Target, a transketolase-like pyrimidine-binding domain-containing protein: MMSHTNTQRHNSRARFFQGLIKLAEKDSSIILLTNDVGYSFVEKFAQLYPKQFLNCGIMEQTITGIAAGLALAGKKPYYYSMIPFVIMRNYEQLRNDILLQGLNVKLVAVQGGESYKFLGESHNMVCDDEDIKLLTHLPVDIYIPGEEGDVVEKTVEATYNIQKPAYIRL

Starting antibody Fv: VH: EVQLVESGGGLVQPGGSLRLSCAASGFKLTTASIHWVRQAPGKGLEWVASINPRLKSTSYADSVKGRFTISADTSKNTAYLQMNSLRAEDTAVYYCARSLSILRKDLEFDYWGQGTLVTVSS VL: DIQMTQSPSSLSASVGDRVTITCRASQSISTDLAWYQQKPGKAPKLLIYSADVLESGVPSRFSGSRSGTDFTLTISSLQPEDFATYYCQQDSSNSATFGQGTKVEIK

The site centred on the target's strand from Asp141 to Tyr143, which the antibody's CDR-H3 loop met backbone to backbone. Around it lay nonpolar patches at Ile132, Ile144 and Ile162, and charges at Asp129, Asp150, Lys154 and Lys164. Binder residues are marked VH or VL, unmarked residues are the target's, and numbering is sequential along each chain.

All structures and binding effects here were predicted, not measured. Each trial was compared with the parent, the best design up to that point.

## Trial 1

VH Thr31 to Ser changed a residue resting on Ile144 and Pro145, VH Ser101 to Thr one hydrogen-bonded to the Ile142 backbone, and VL Val53 to Ala one touching Asn161. The variant was predicted to bind more strongly, and became the parent. VH Ser31 hydrogen-bonded to the Ile144 and Gly146 backbones, VH Thr101 lay against Asp141 and Tyr143, and VL Ala53 only grazed Asn161. The slimmer serine may have reached the backbone more easily.

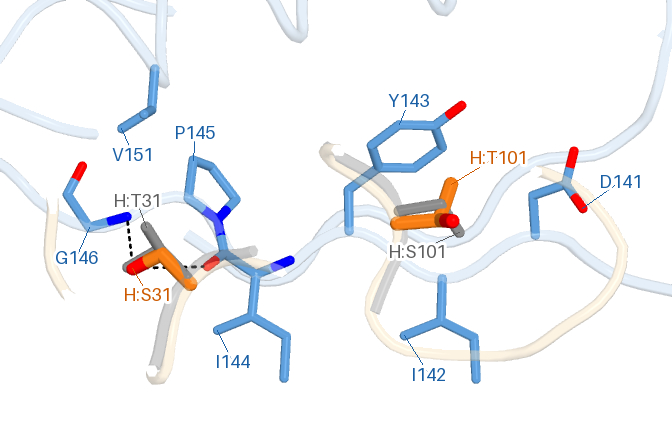
VH Thr31 to Ser and Ser101 to Thr beside Asp141 to Gly146, with old side chains gray, new ones orange and target residues blue. In every panel, a dashed line is a polar contact in that particular model; the discussion ignores those that don't recur across predictions.

## Trial 2

VH Leu100, nestled among Tyr143, Val151 and Lys154, went to Val, and VH Tyr111, which brushed Asp150 and Lys154, to Ser. Against the target, this made for a worse predicted binder. VH Val100 kept the same neighbours but perhaps filled the space less well, while VH Ser111 lost contact.

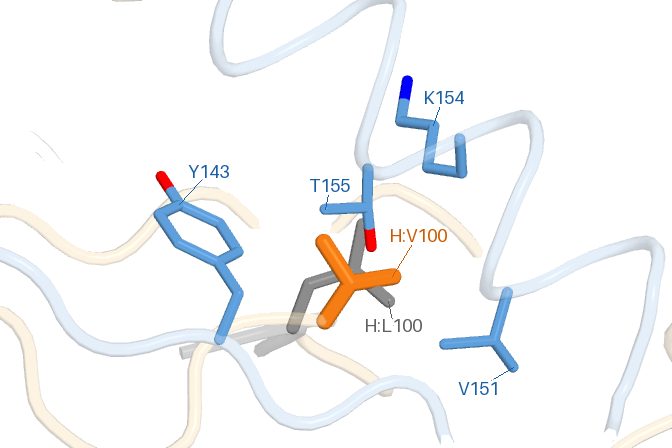
VH Leu100 to Val among Tyr143, Val151 and Lys154.

## Trial 3

VH Leu103 to His altered a contact with Thr136 and Ile142. VH Asp106 to Ser removed an acid salt-bridged to Lys164 but close to Asp141, and VH Phe109 to Leu changed a residue with no steady target contact. The computed verdict was improvement, and all three were kept. VH His103 stayed on Ile142, and VH Ser106 lightly touched Asp141 and Lys164. Relieving the repulsion from Asp141 may have outweighed losing the bridge.

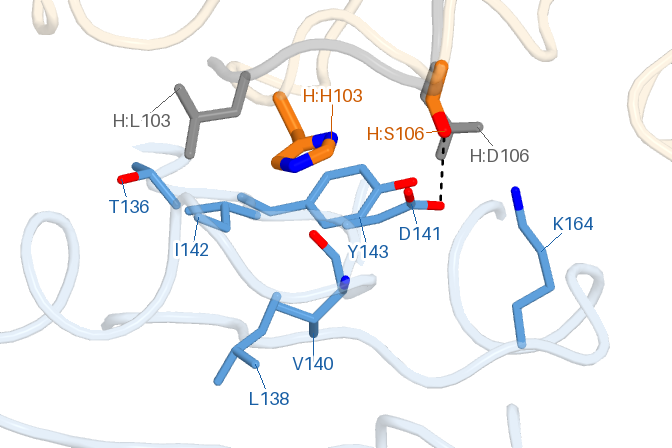
VH Leu103 to His and Asp106 to Ser near Thr136, Asp141, Ile142 and Lys164.

## Trial 4

The swaps were VH Lys28 to Ser, at a salt bridge with Glu148; VH Ala32 to Val, with no steady contact; and VH Glu108 to Gln, just touching Tyr143 and Ile162. As a result, predicted affinity increased, giving a new parent. VH Ser28 skimmed Glu148, VH Val32 skimmed Val151, and VH Gln108 added a touch on Ala158. Such faint contacts did not explain the gain.

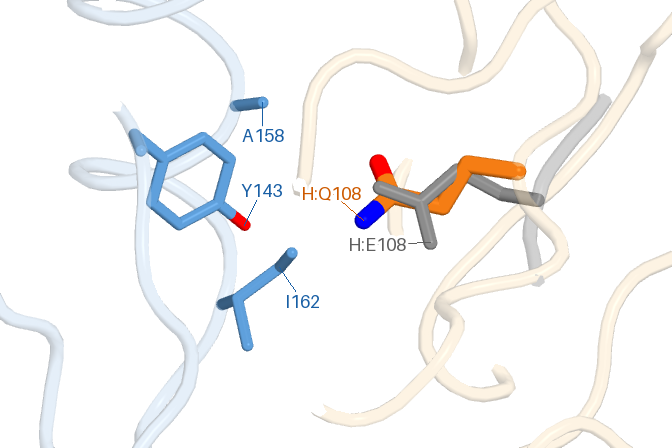
VH Glu108 to Gln near Tyr143, Ala158 and Ile162.

## Trial 5

VH Ser31 to Tyr replaced the hydrogen-bond partner of Gly146, VH Arg54 to Tyr the salt-bridge partner of Asp129, and VH Leu100 to Asp the side chain among Tyr143, Val151 and Lys154. Modelled affinity fell far below the parent's. Both tyrosines settled on Asp129 and Ile132, and VH Asp100 retained only Tyr143. A charge in that largely nonpolar hollow was plausibly costly.

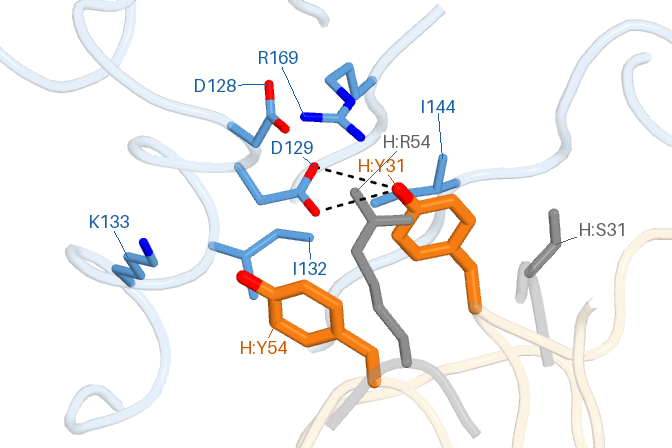
VH Ser31 to Tyr and Arg54 to Tyr near Asp129 and Ile132, with the old binder laid onto the new pose.

## Trial 6

VH Gly26, loosely beside Glu148 to Asp150, went to Ala. VH Ser31, bonded to Gly146, went to Lys, and VL Asp32, paired with Lys164, to Val. The variant was predicted to bind less strongly. VH Lys31 and VL Val32 still touched those partners, but without the hydrogen bond or charge pairing, and the bridge from VH Arg98 to Asp150 also broke. These polar losses may have added up.

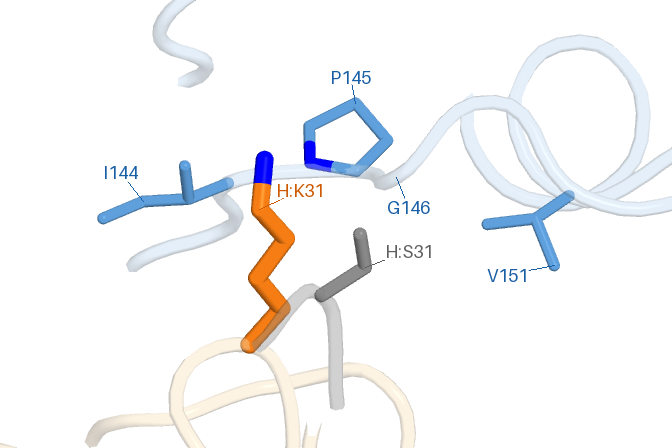
VH Ser31 to Lys beside Pro145 and Gly146.

## Trial 7

VH Arg98 to Trp replaced the partner of Asp150, and VH Arg104 to Leu a contact with Pro139. VL Tyr49 to Leu removed a framework ring that covered Ala158, Asn161 and Ile162 and hydrogen-bonded to Asn161. This made for a much worse predicted binder. VH Trp98 merely grazed Lys154, VH Leu104 lost contact, and VL Leu49 held only Ile162. The bridge from VH Asp110 to Lys154 also vanished, suggesting wider disruption.

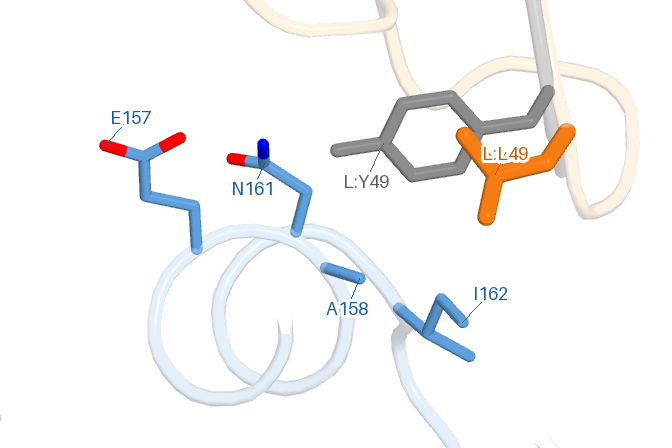
VL Tyr49 to Leu facing Ala158, Asn161 and Ile162.

## Trial 8

VL Tyr49, spanning Ala158, Asn161 and Ile162, went to Ile. VL Ser50 to Leu and VH Phe27 to Tyr changed light contacts, the first with Ile162 and the second with Glu148 and Val151. The computed verdict was severe impairment. VL Leu50 reached Ile162 and Lys164, and VH Tyr27 leaned on Val151. However, VL Ile49 scarcely met the helix and VH Asp110 again released Lys154, losses that apparently outweighed the added contacts.

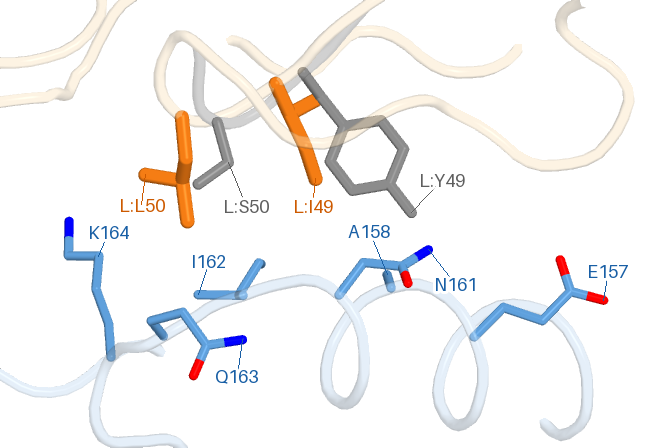
VL Tyr49 to Ile and Ser50 to Leu near Asn161, Ile162 and Lys164.

## Trial 9

VH Ile102, backbone-bonded to Ile142 and lying against it and Ile144, went to Phe. VL Ser50, at the edge of Ile162, went to Met. Predicted affinity decreased as a result. VH Phe102 preserved those contacts, and VL Met50 covered Ile162 and Lys164. Either may have been too bulky, though the contacts gave no clear cause.

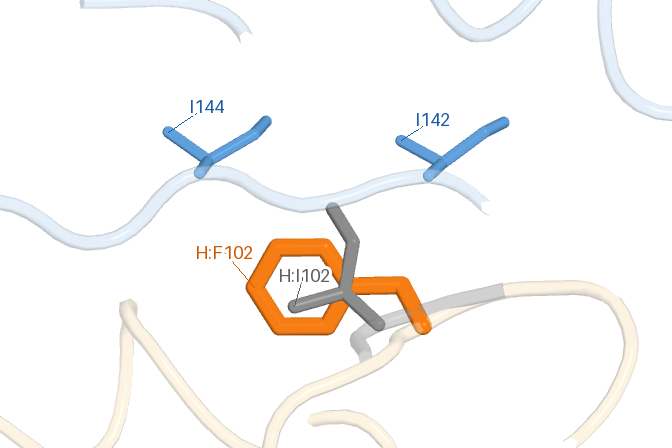
VH Ile102 to Phe against Ile142 and Ile144.

## Trial 10

The swaps were VH Gly26 to Arg near Gly149, VH Leu55 to Tyr on Ile132, and VH Arg104 to Leu on Pro139. Modelled affinity stayed about level, and the parent was retained. VH Arg26 made a backbone hydrogen bond with Gly149, and VH Tyr55 kept Ile132 while bonding to Asp129. VH Leu104 made no contact and VH His103 left Thr136, so gains and losses perhaps cancelled.

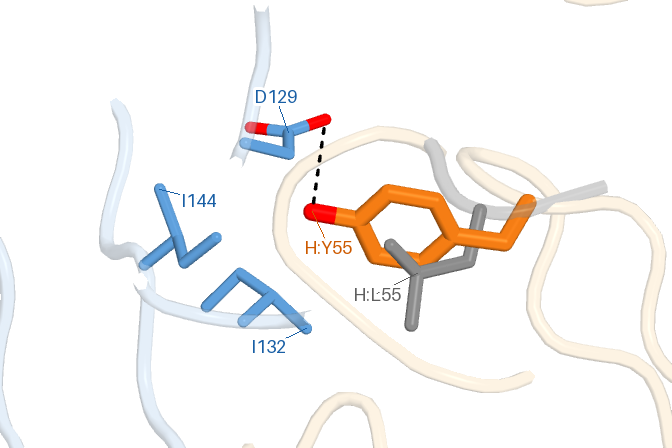
VH Leu55 to Tyr beside Asp129 and Ile132.

## Trial 11

VH Ser31 to Met and VH Arg54 to Tyr replaced the partners of Gly146 and Asp129, while VL Ser50 to Trp enlarged a residue brushing Ile162. The variant was expected to bind far less strongly. VH Met31 touched only Ile144, VH Tyr54 hydrogen-bonded to Asp129 and Arg169, and VL Trp50 lay over Ile162 and Lys164. These contacts seemingly could not replace the backbone bond and salt bridge.

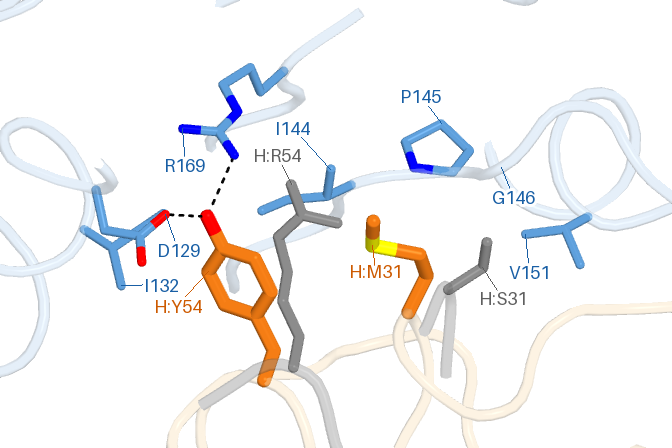
VH Arg54 to Tyr and Ser31 to Met near Asp129, Ile144 and Arg169.

## Trial 12

VL Tyr49 to Asn shrank the side chain across Ala158, Asn161 and Ile162, and VL Ser50 to Ile enlarged its neighbour by Ile162. The pair made for a worse predicted binder. VL Ile50 rested on Ile162, which VL Asn49 hardly reached, and Lys154 lost its bridges to both VH Asp110 and VL Glu55. The tyrosine may have held this region in position.

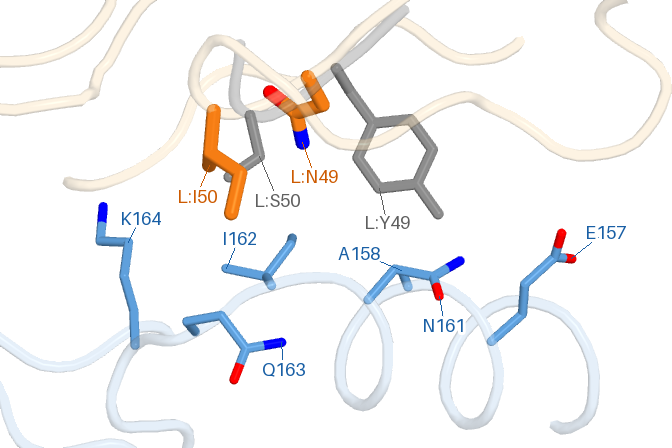
VL Tyr49 to Asn and Ser50 to Ile near Ala158, Asn161 and Ile162.

## Trial 13

The swaps were VH Ser31 to Trp at Pro145 and Gly146, VH Leu55 to Tyr at Ile132, and VH Arg98 to Glu at Asp150. The computed verdict was marked impairment. VH Trp31 moved onto Ile132 and Ile144, VH Tyr55 added Thr136, and VH Glu98 lost contact. The large indole likely did not fit the serine's place, and Asp150 may have repelled the new acid.

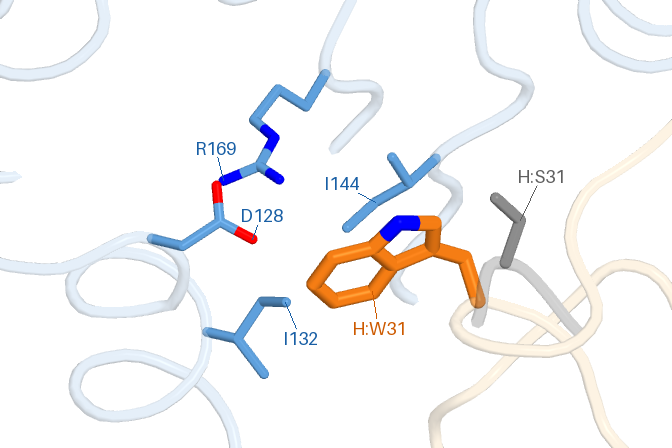
VH Ser31 to Trp near Ile132 and Ile144, with the old binder laid onto the new pose.

## Trial 14

VH Arg104, resting on Pro139, went to Gly, and VL Asp91, with no steady contact, to Thr. Predicted affinity increased, and this became the parent. VH Gly104 skimmed Val140 and Asp141, and VL Thr91 stayed clear of the target. VH Thr101 gained contact with Asp141 and a hydrogen bond to Tyr143, so glycine's flexibility may have let the loop settle.

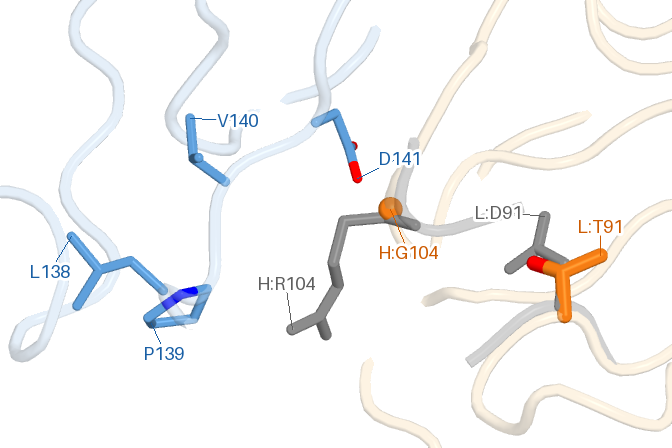
VH Arg104 to Gly and VL Asp91 to Thr, with Pro139, Val140 and Asp141.

## Trial 15

VH Gly26, backbone-bonded to Gly149, went to Lys. VH Thr101, against Asp141 and Tyr143, went to Trp, and VL Ser50, on Ile162, to Phe. Modelled affinity diminished relative to the parent. VH Lys26 kept its bond and VL Phe50 spread from Ile162 to Lys164, but VH Trp101 lost Asp141 and the hydrogen bond to Tyr143. VH Ser106 also lost a bond to Asp141, suggesting crowding along the strand.

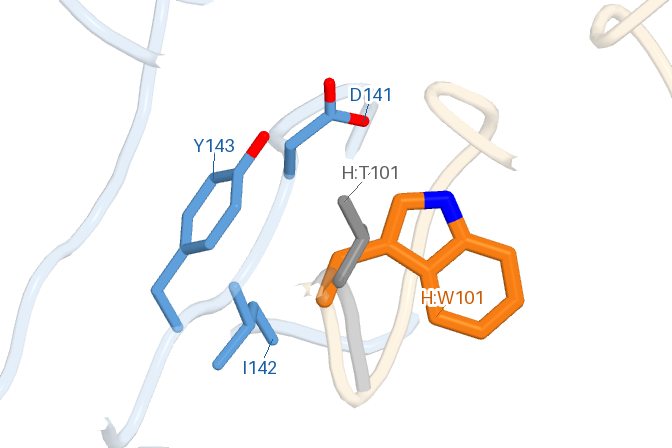
VH Thr101 to Trp beside Asp141 and Tyr143.

## Trial 16

The swaps were VH Gly26 to Ala at Gly149, VH Arg98 to Tyr at Asp150, and VH Ile102 to Leu at Ile142 and Ile144. The variant was predicted to bind about as strongly, and the parent stood. VH Ala26 and VH Tyr98 kept only faint contacts, while VH Leu102 preserved the Ile142 backbone bond and the Ile144 contact. The Asp150 bridge therefore seemed dispensable, perhaps because removing the arginine also eased repulsion from Lys154.

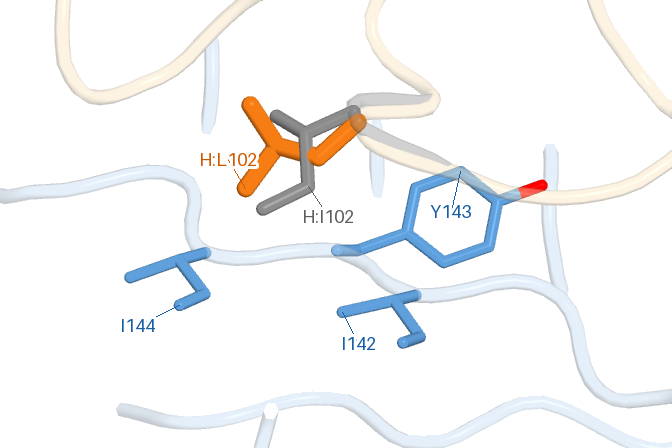
VH Ile102 to Leu against Ile142 and Ile144.

## The resulting design

The best design came from trial 14 and also carried the swaps of trials 1, 3 and 4. It was predicted to bind far better than the start, with a confidently modelled interface.

Final sequence: VH: EVQLVESGGGLVQPGGSLRLSCAASGFSLTSVSIHWVRQAPGKGLEWVASINPRLKSTSYADSVKGRFTISADTSKNTAYLQMNSLRAEDTAVYYCARSLTIHGKSLQLDYWGQGTLVTVSS VL: DIQMTQSPSSLSASVGDRVTITCRASQSISTDLAWYQQKPGKAPKLLIYSADALESGVPSRFSGSRSGTDFTLTISSLQPEDFATYYCQQTSSNSATFGQGTKVEIK

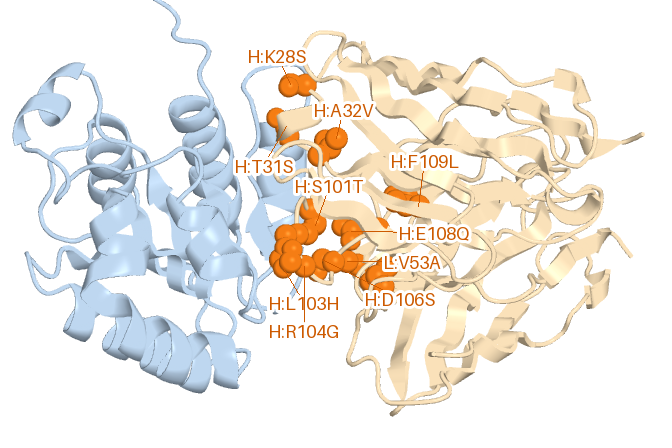
The whole final complex, with the target pale blue, the binder pale orange and side chains that differ from the start as orange spheres.

Because swaps always came in groups, the lessons for single positions were inferences. The predictions favored a CDR-H3 bonded to the Ile142 backbone through VH Ile102 and VH His103, with leucine at VH 100 and an aliphatic side chain at VH 102. Along the strand, they favored small, uncharged residues: threonine at VH 101, glycine at VH 104 and serine at VH 106.

Around that core, they favored VH Ser31 against the target's backbone, VL Tyr49 across the helix, and salt bridges from VH Arg54 to Asp129, VL Asp32 to Lys164, and VH Asp110 and VL Glu55 to Lys154. The changes to avoid were bulk at VH 31 or VL 50, loss of VL Tyr49, and acids at VH 98 or VH 100, each of which appeared only in designs predicted to bind worse.